Target, a CRM domain-containing protein from Archaea: MAKDRFTPITVRIGKDGITDSVVSELSDQLSKRGLVKAKANRGMLNGSSERTDAFEGLADATGSLLVHSRGNIAVFWSGRS

Starting antibody Fv, heavy chain (HC) and light chain (LC), each numbered sequentially: VH: QVQLVQSGAEVKKPGSSVKVSCKASGGTSRTNRISWVRQAPGQGLEWMGWIRVSDGTPNYAQKFQGRVIITADESSNTAYMELNSLKSEDTAVYYCAKTTFTPGSSSGGFGFWTITIWGQGTMVTVSS VL: DIVLTQTPLSLPVSLGDQASISCRSSQSFVDSSGDSFLHWYLQKPGQSPKLLIYKTSERYSGVPDRFSGSGSGTDFTLKISRVEAEDLGVYFCSQVHDSNTYTFGAGTKLELK

Predicted complex (target, then binder):
Amino acid sequence: MAKDRFTPITVRIGKDGITDSVVSELSDQLSKRGLVKAKANRGMLNGSSERTDAFEGLADATGSLLVHSRGNIAVFWSGRS
Amino acid sequence: QVQLVQSGAEVKKPGSSVKVSCKASGGTSRTNRISWVRQAPGQGLEWMGWIRVSDGTPNYAQKFQGRVIITADESSNTAYMELNSLKSEDTAVYYCAKTTFTPGSSSGGFGFWTITIWGQGTMVTVSS
Amino acid sequence: DIVLTQTPLSLPVSLGDQASISCRSSQSFVDSSGDSFLHWYLQKPGQSPKLLIYKTSERYSGVPDRFSGSGSGTDFTLKISRVEAEDLGVYFCSQVHDSNTYTFGAGTKLELK
Repeated sequence: MAKDRFTPITVRIGKDGITDSVVSELSDQLSKRGLVKAKANRGMLNGSSERTDAFEGLADATGSLLVHSRGNIAVFWSGRS
Repeated sequence: QVQLVQSGAEVKKPGSSVKVSCKASGGTSRTNRISWVRQAPGQGLEWMGWIRVSDGTPNYAQKFQGRVIITADESSNTAYMELNSLKSEDTAVYYCAKTTFTPGSSSGGFGFWTITIWGQGTMVTVSS
Repeated sequence: DIVLTQTPLSLPVSLGDQASISCRSSQSFVDSSGDSFLHWYLQKPGQSPKLLIYKTSERYSGVPDRFSGSGSGTDFTLKISRVEAEDLGVYFCSQVHDSNTYTFGAGTKLELK
């Protein structure tokens, strides 16, 4: 979506990967904002397939939609207007 | 809880194809990944593949590569499994199942997808 | 290829007995965090399988505390502290491994003596 290039990164996925705390943080932000941008720290995910699978997992765990991803950045939508 | 409702039983001849449907309804969260698992009469469980609903990307078990086609229609919340070139050995109950992401519990993990909720099964009988 | 070997294949019990089912994997598989994604399912007669235990020891929602899972590496165990009639059926272990692919054990039939 054109709007996602201006959305600030407000969730970061560190060396610990996709943990319960990352899921909780993204869920909390999605409840407050319909659209949330996350970034995986450099070197966390190797290859585009691994990145997509991890981001899809985060969307599933938060009950949200992965609407865009590029490199280590993903945009999640709550599914509500 | 989400419910997975599958199409009805089918009787097929060898060499034909079958396409089983799986409709997801209910629950508070989306169904992002559907797996297909079969069980021959009196036998164990055999994973066939899954589909990522968001972009239609499938993953097939090596045994079924080239014979199975798994698809999804997000607008109807329905997944499909088509098995071609049927043989009598393909006689089985075919299950669809919601596959749910399980986060990692310690440092350095990305988690895995876990098969959680199963449809009622579809009996496919292949006989001449 | 990963093979899951369950023992025993048939486990006759009396109601109230403790039951123990073993699952051995041909290869150790853990994610980068050291977690083992070894799961247990129960298929009651005439029903679809249902998830009991995920990630070795975590009980799924609604599963009674008489079910417990343990293990590490290649050796995993499901225990039932006091078998009830509703626990009868076939127990399958399952392992999730590379590229989110799945292997099932052959099953252990828990049945009355």

The structures and outcomes described here are all model-based predictions, and none has been tested experimentally.

### Trial 1: HC P103→S and HC G109→I

The double mutant, P103→S with G109→I in CDR-H3, underperformed the starting design in silico, so the starting design remained the current lead. P103 had packed on target T19 and V23; S103 instead touched I18 and T19 and hydrogen-bonded to D20. G109 had paired backbone to backbone with D16 and I18, whereas I109 made only marginal contact there. The bulkier isoleucine may have disturbed that pairing, but the two mutations were not separated.

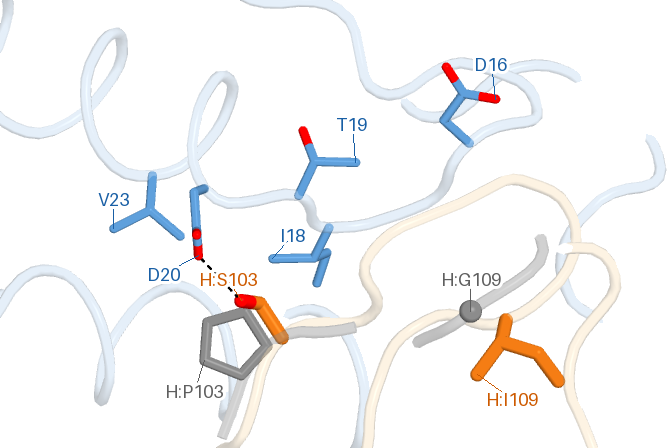
Close-up of HC P103→S and G109→I near target D16, I18, T19, D20 and V23, with old side chains in gray, new ones in orange and target residues in blue. Here and below, any dashes link polar atoms that lie close in one sampled model; the text counts only contacts that most of the models share.

### Trial 2: HC S29→K, HC F101→Y and HC S106→H

Combining S29→K in CDR-H1 with F101→Y and S106→H in CDR-H3 left predicted binding essentially unchanged, and the lead was kept. K29 packed on target G63, which S29 had only grazed. Y101 retained the packing of F101 on I18, G57 and D60 and its backbone hydrogen bond to D60. H106 stayed as peripheral as S106. Tyrosine probably substituted well because it preserves the aromatic ring.

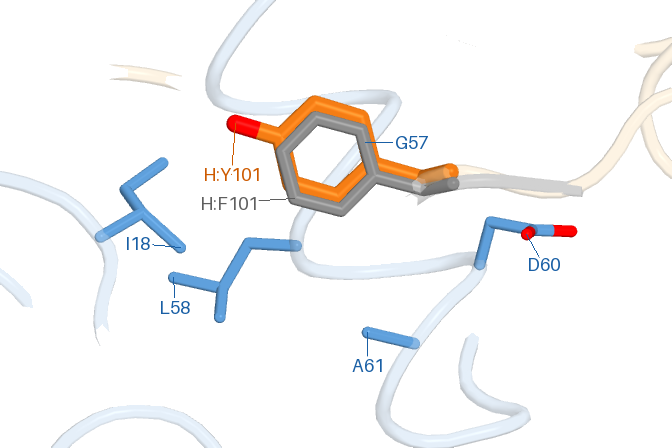
Close-up of HC F101→Y beside target I18, G57, L58, D60 and A61.

### Trial 3: HC S29→L

The S29→L mutant was predicted to bind worse than the current lead, which therefore stood. In CDR-H1, S29 had lain at the edge of the interface, just reaching target G63; L29 held no stable contact with the target. The nearby hydrogen bond from HC N32 to D60 was also lost. A greasy side chain without a partner on the target probably offered little at this position.

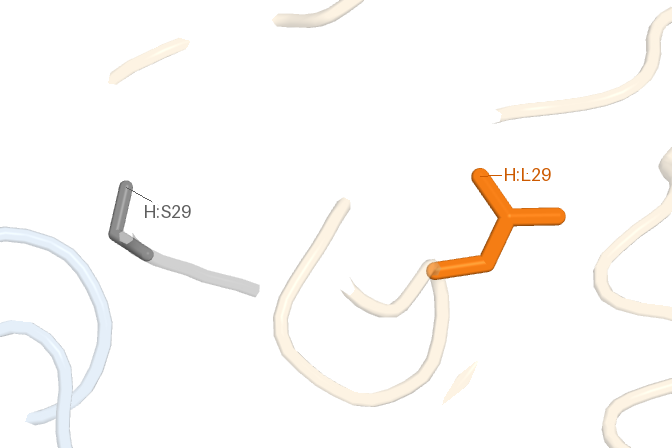
Close-up of HC S29→L, with the old binder laid onto the new pose and no target residue close enough to be drawn.

### Trial 4: HC R30→L and HC S54→K

With R30→L in CDR-H1 and S54→K in CDR-H2, the mutant came out behind in the prediction and was not carried forward. L30 still packed on target L65 and added S64. At the other site, the hydrogen bond from S54 to helical E56 disappeared, and K54 lay only at the fringe of L66. Loss of that polar link may have contributed, although the effect of R30→L could not be isolated.

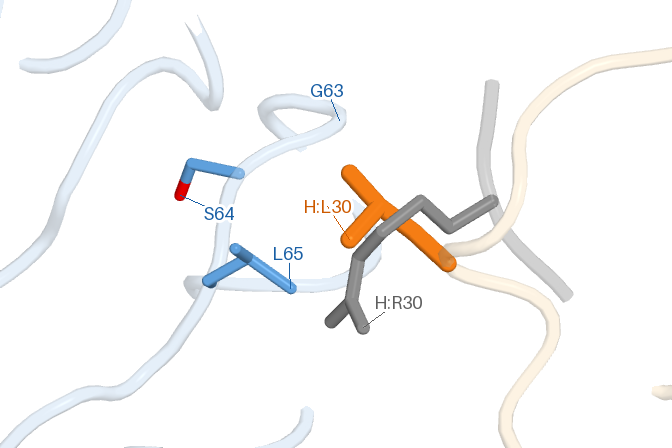
Close-up of HC R30→L near target G63, S64 and L65.

### Trial 5: HC R30→I, HC T100→S and HC S107→G

The triple mutant R30→I, T100→S and S107→G was predicted to bind about as well as the current lead, which was retained. I30 packed on target S64 and L65, much as L30 had. In CDR-H3, S100 and G107 kept the slight contacts of their predecessors with D60 and D16, respectively. The nearly unchanged contacts were consistent with the level result, but opposing effects among the three mutations could not be excluded.

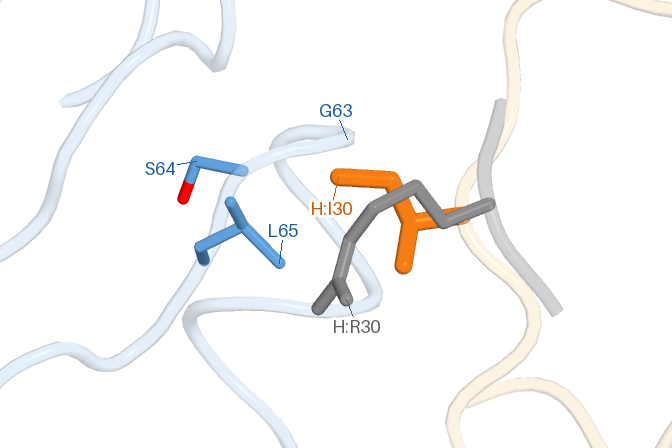
Close-up of HC R30→I near target G63, S64 and L65.

### Trial 6: HC N32→Y, HC R52→Y and HC T100→I

For the mutant combining N32→Y in CDR-H1, R52→Y in CDR-H2 and T100→I in CDR-H3, predicted binding was greatly reduced, and the lead did not change. N32 had hydrogen-bonded to target D60, R52 had packed on E56, and T100 had grazed D60. The mutant could not be placed reliably on the target, so its new contacts could not be interpreted. Removing the positive charge of R52 near an acidic helix may have hurt, but no single mutation could be blamed.

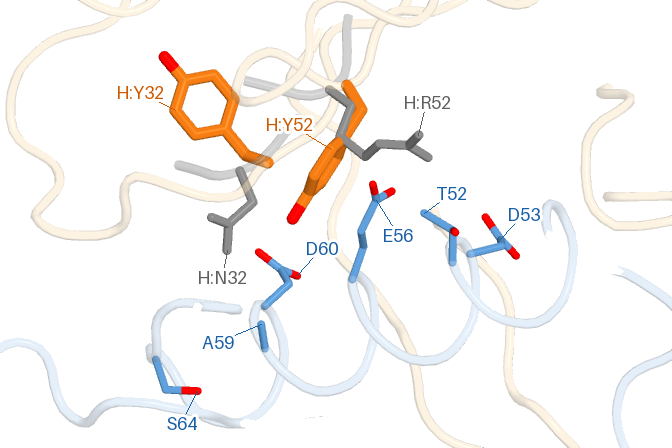
Close-up of HC R52→Y and N32→Y near target T52, D53, E56, A59, D60 and S64.

### Trial 7: HC R30→F

On its own, R30→F weakened the modelled interaction, and R30 was kept in the lead. The aromatic F30 packed on target L65, as R30 had, and also on S64. The contacts therefore did not explain the loss: more nonpolar surface at this CDR-H1 position brought an additional neighbor but no predicted benefit.

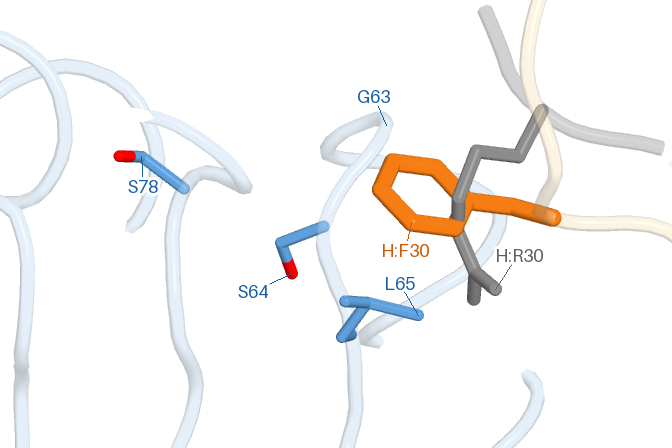
Close-up of HC R30→F near target G63, S64, L65 and S78.

### Trial 8: HC F101→N

Predicted binding was reduced by F101→N in CDR-H3, so F101 stayed in the lead. N101 kept its backbone hydrogen bond to target D60 and its packing on G57, but lost the packing on I18 and D60. The pose shifted: HC N32 gained contacts with E56, S64 and L65, while S54 lost its hydrogen bond to E56 and P103 its packing on T19 and V23. The smaller, polar asparagine probably could not replace the aromatic ring, which Y101 had preserved.

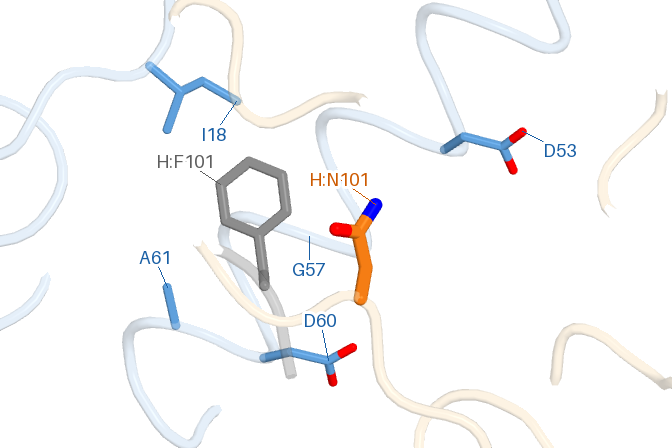
Close-up of HC F101→N near target I18, D53, G57, D60 and A61.

### Trial 9: HC N32→Y and HC F110→L

The double mutant N32→Y and F110→L outperformed the current lead in silico and replaced it, both mutations being carried forward. In CDR-H1, Y32 exchanged the hydrogen bond of N32 to target D60 for packing on E56 and D60. In CDR-H3, F110 had packed on G17, M44 and L45; L110 kept L45 and reached I18 and E50 instead. HC R52 now hydrogen-bonded to S49, and LC K55 formed a salt bridge with D20, while R30 lost L65 and G109 lost its bond with D16. The larger surface of tyrosine may have helped, but the gain belonged to the pair.

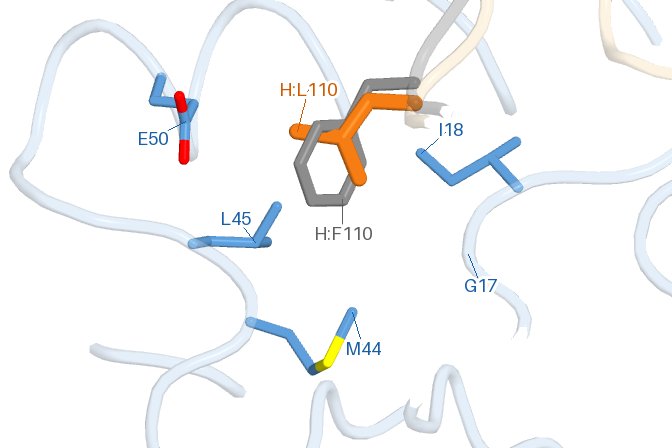
Close-up of HC F110→L near target G17, I18, M44, L45 and E50.

### Trial 10: HC T100→S

T100→S, tested alone in CDR-H3, came out ahead in the prediction and became part of the new lead. S100 brushed target D60 just as T100 had, so its direct contact did not account for the improvement. Elsewhere, HC S29 now packed on G63 and Y32 on A59. The smaller side chain may have allowed a slightly better fit of the neighboring loops.

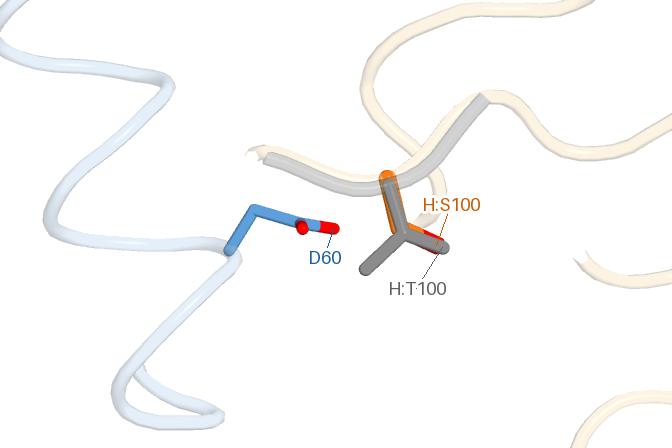
Close-up of HC T100→S beside target D60.

### Trial 11: HC Y32→L, HC R33→A and HC R52→I

Replacing three residues together, Y32→L and R33→A in CDR-H1 and R52→I in CDR-H2, made predicted binding far worse, and the lead was unchanged. Y32 had packed on target E56, A59 and D60 and hydrogen-bonded through its side chain to the backbone of S64 and L66. R33 had formed a salt bridge with D53, as had R52, which also contacted S49 and T52. No trustworthy placement was obtained for the mutant. Loss of two positive charges facing D53 was a likely contributor, though the three effects were inseparable.

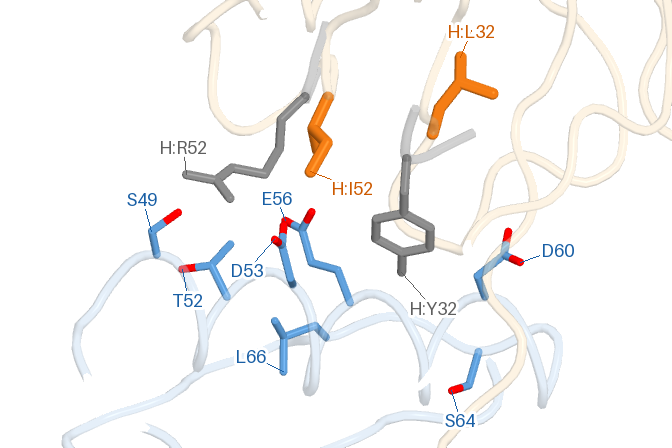
Close-up of HC R52→I and Y32→L, laid onto the earlier design's pose, near target S49, T52, D53, E56, D60, S64 and L66.

### Trial 12: HC R33→S

The single mutant R33→S was predicted to bind worse, and the lead kept its arginine. The salt bridge between R33 and target D53 vanished, and S33 held no lasting contact with the target. HC S29 also lost its packing on G63. Serine is short and uncharged, so the missing charge pairing with D53 probably explained much of the reduction.

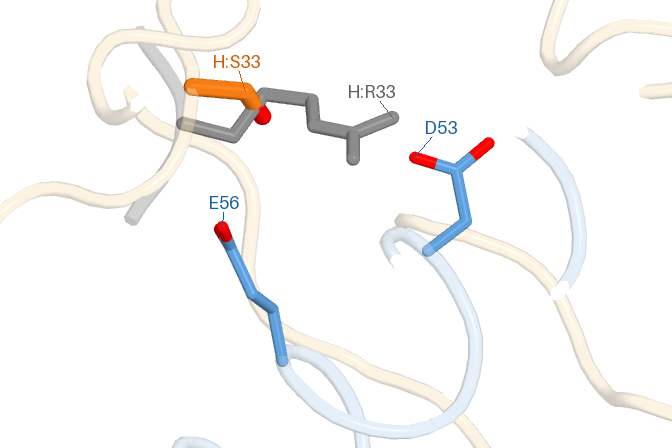
Close-up of HC R33→S near target D53 and E56.

### Trial 13: HC Y32→R, HC S100→T and HC L110→F

The mutant with Y32→R, S100→T and L110→F fell far behind the current lead in the prediction and was set aside. R32 packed on target A59 and D60, formed a salt bridge with D60 and hydrogen-bonded to the S64 backbone, but lost E56 and L66. T100 still only skimmed D60, while F110 returned to G17 and M44, giving up I18, L45 and E50. HC K98 lost its salt bridge with D60, perhaps because R32 competed for the same negative charge. The share of each mutation remained unknown.

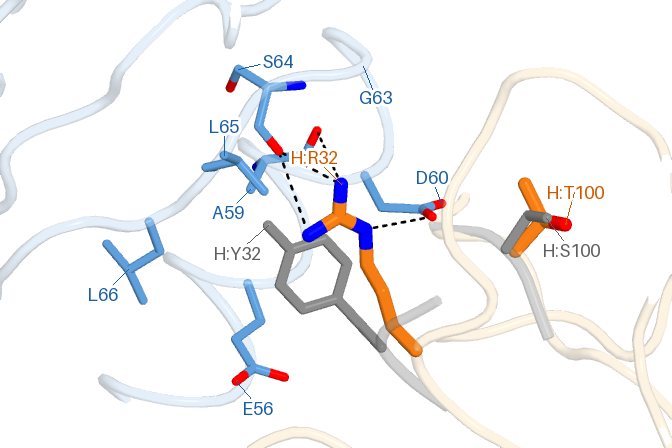
Close-up of HC Y32→R and S100→T near target E56, A59, D60, G63, S64, L65 and L66.

### Trial 14: HC R33→T, HC R52→S and HC S100→D

With R33→T, R52→S and S100→D combined, the modelled interaction became much weaker, and the lead was retained. The lead's two arginines had both formed salt bridges with target D53, and R52 had also engaged S49 and T52; S100 had lain close to D60. The model gave no dependable pose for the mutant. Exchanging two positive charges for neutral groups and adding a negative one beside an acidic surface was probably unfavorable, but the contributions could not be divided.

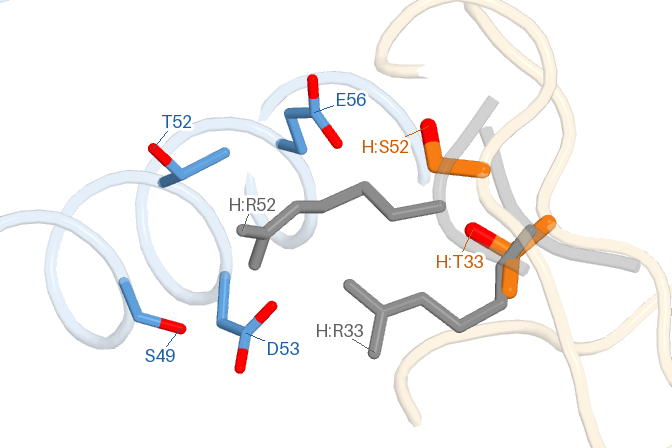
Close-up of HC R52→S and R33→T, laid onto the earlier design's pose, near target S49, T52, D53 and E56.

### Trial 15: HC S54→V, HC S106→A and HC S107→P

The combination of S54→V in CDR-H2 with S106→A and S107→P in CDR-H3 underperformed in silico, and none of the three was adopted. V54 packed on target E56 and hydrogen-bonded to it through its backbone, replacing the earlier S54 bond. A106 retained a faint contact with T19 but not D16, P107 packed on D16, and HC R33 gained a salt bridge with E56. These contacts, mostly gains, did not explain the poorer prediction.

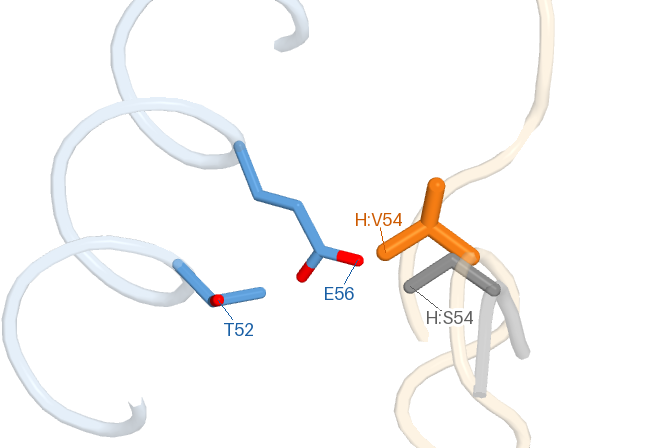
Close-up of HC S54→V near target T52 and E56.

### Trial 16: HC W113→R

W113→R in CDR-H3 reduced predicted binding, so the lead retained its tryptophan. W113 had packed on target E56, G57 and D60. R113 instead formed a salt bridge with D60 and a side-chain hydrogen bond to the backbone of D53. These polar contacts apparently did not compensate for the broad aromatic surface that had covered the helix.

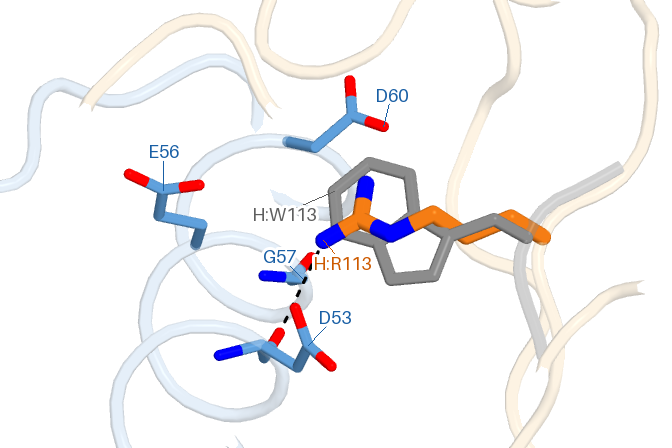
Close-up of HC W113→R near target D53, E56, G57 and D60.

### Trial 17: HC G104→T, HC S106→G and LC T56→V

The mutant carrying G104→T and S106→G in CDR-H3 and T56→V in CDR-L2 was predicted to bind better, and all three mutations entered the new lead. T104 kept the backbone pairing of G104 with target I18, lost that with D20, and packed on I18 and T19. G106 remained marginal near D16 and T19, and LC residue 56 contacted nothing on the target before or after. New backbone hydrogen bonds joined HC S107 to D16 and G108 to K15. The added side chain of T104 may have helped, but the mutations were not tested separately.

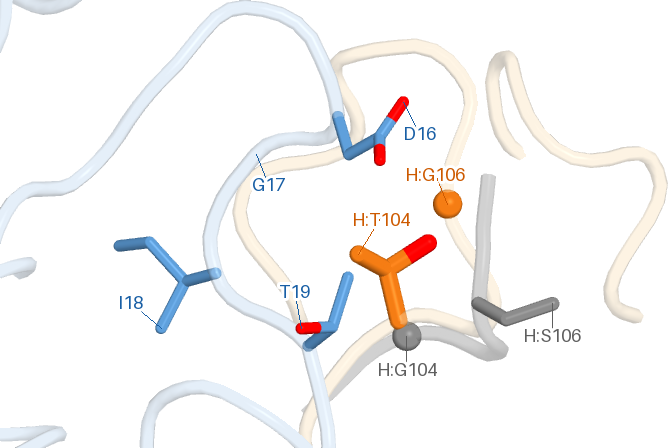
Close-up of HC G104→T and S106→G near target D16, G17, I18 and T19.

### Trial 18: HC T57→E

Predicted binding was unchanged, within the resolution of the comparison, by T57→E in CDR-H2, and the lead was not replaced. T57 had no settled contact with the target, and E57 came only marginally close to S49. So slight a contact at the rim was consistent with the neutral result.

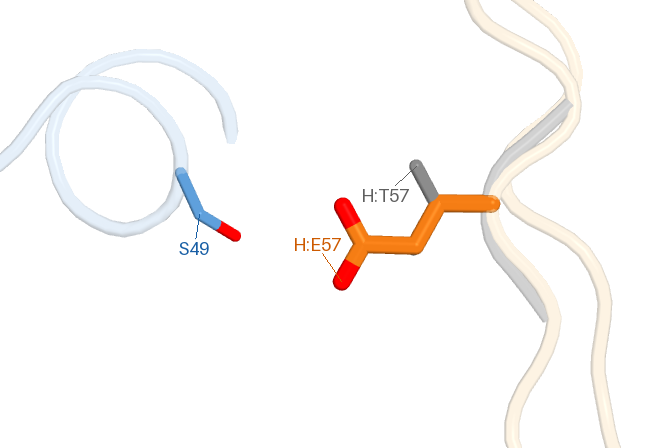
Close-up of HC T57→E near target S49.

### The final design and what the target favored

The best design overall was the lead established in trial 17, carrying HC N32→Y, T100→S, G104→T, S106→G and F110→L with LC T56→V. It was predicted to bind far better than the starting design.

Final sequence: VH: QVQLVQSGAEVKKPGSSVKVSCKASGGTSRTYRISWVRQAPGQGLEWMGWIRVSDGTPNYAQKFQGRVIITADESSNTAYMELNSLKSEDTAVYYCAKTSFTPTSGSGGLGFWTITIWGQGTMVTVSS VL: DIVLTQTPLSLPVSLGDQASISCRSSQSFVDSSGDSFLHWYLQKPGQSPKLLIYKVSERYSGVPDRFSGSGSGTDFTLKISRVEAEDLGVYFCSQVHDSNTYTFGAGTKLELK

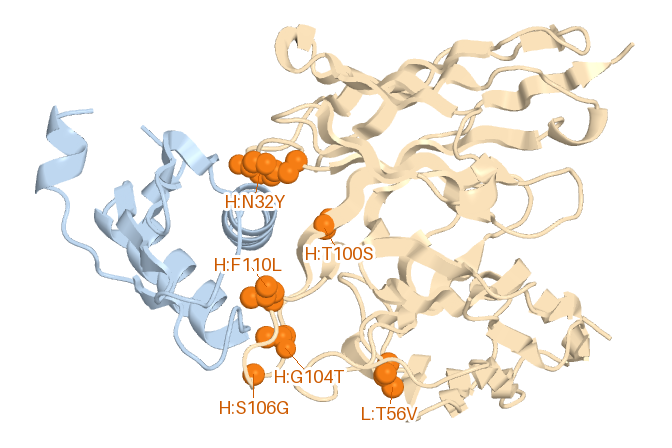
The whole final complex, with the target in pale blue, the binder in pale orange and the side chains that differ from the start as orange spheres.

The predictions favored positive charge opposite the acidic helix of the target. R33 was best supported: its single replacement by serine was unfavorable, and the combinations that removed it fared far worse. R52 also appeared valuable, since every mutant lacking it fell far behind, but it was never tested alone. Positive charge was not useful everywhere: arginine was unfavorable in place of W113, and also at position 32 within a combination.

Aromatic side chains suited positions 101 and 113, where they packed along the helix around G57 and D60. Tyrosine at 101 was tolerated within a combination, whereas asparagine was not favored. Y32 and L110 entered together in a successful pair, and changing both in trial 13, along with S100, was strongly unfavorable; their separate values remained uncertain. Small serine was favored over threonine at position 100.

Toward the target's K15–T19 loop, the predictions favored a CDR-H3 that kept its backbone pairing. G109→I was best avoided on present evidence, although it was tested only with P103→S. T104 was compatible with this pairing, in combination. At the periphery, leucine at position 29 and phenylalanine at position 30 were unfavorable, so extra nonpolar surface there was not a dependable route to improvement. S54 was better left in place, with the reservation that both of its replacements were tested alongside other mutations.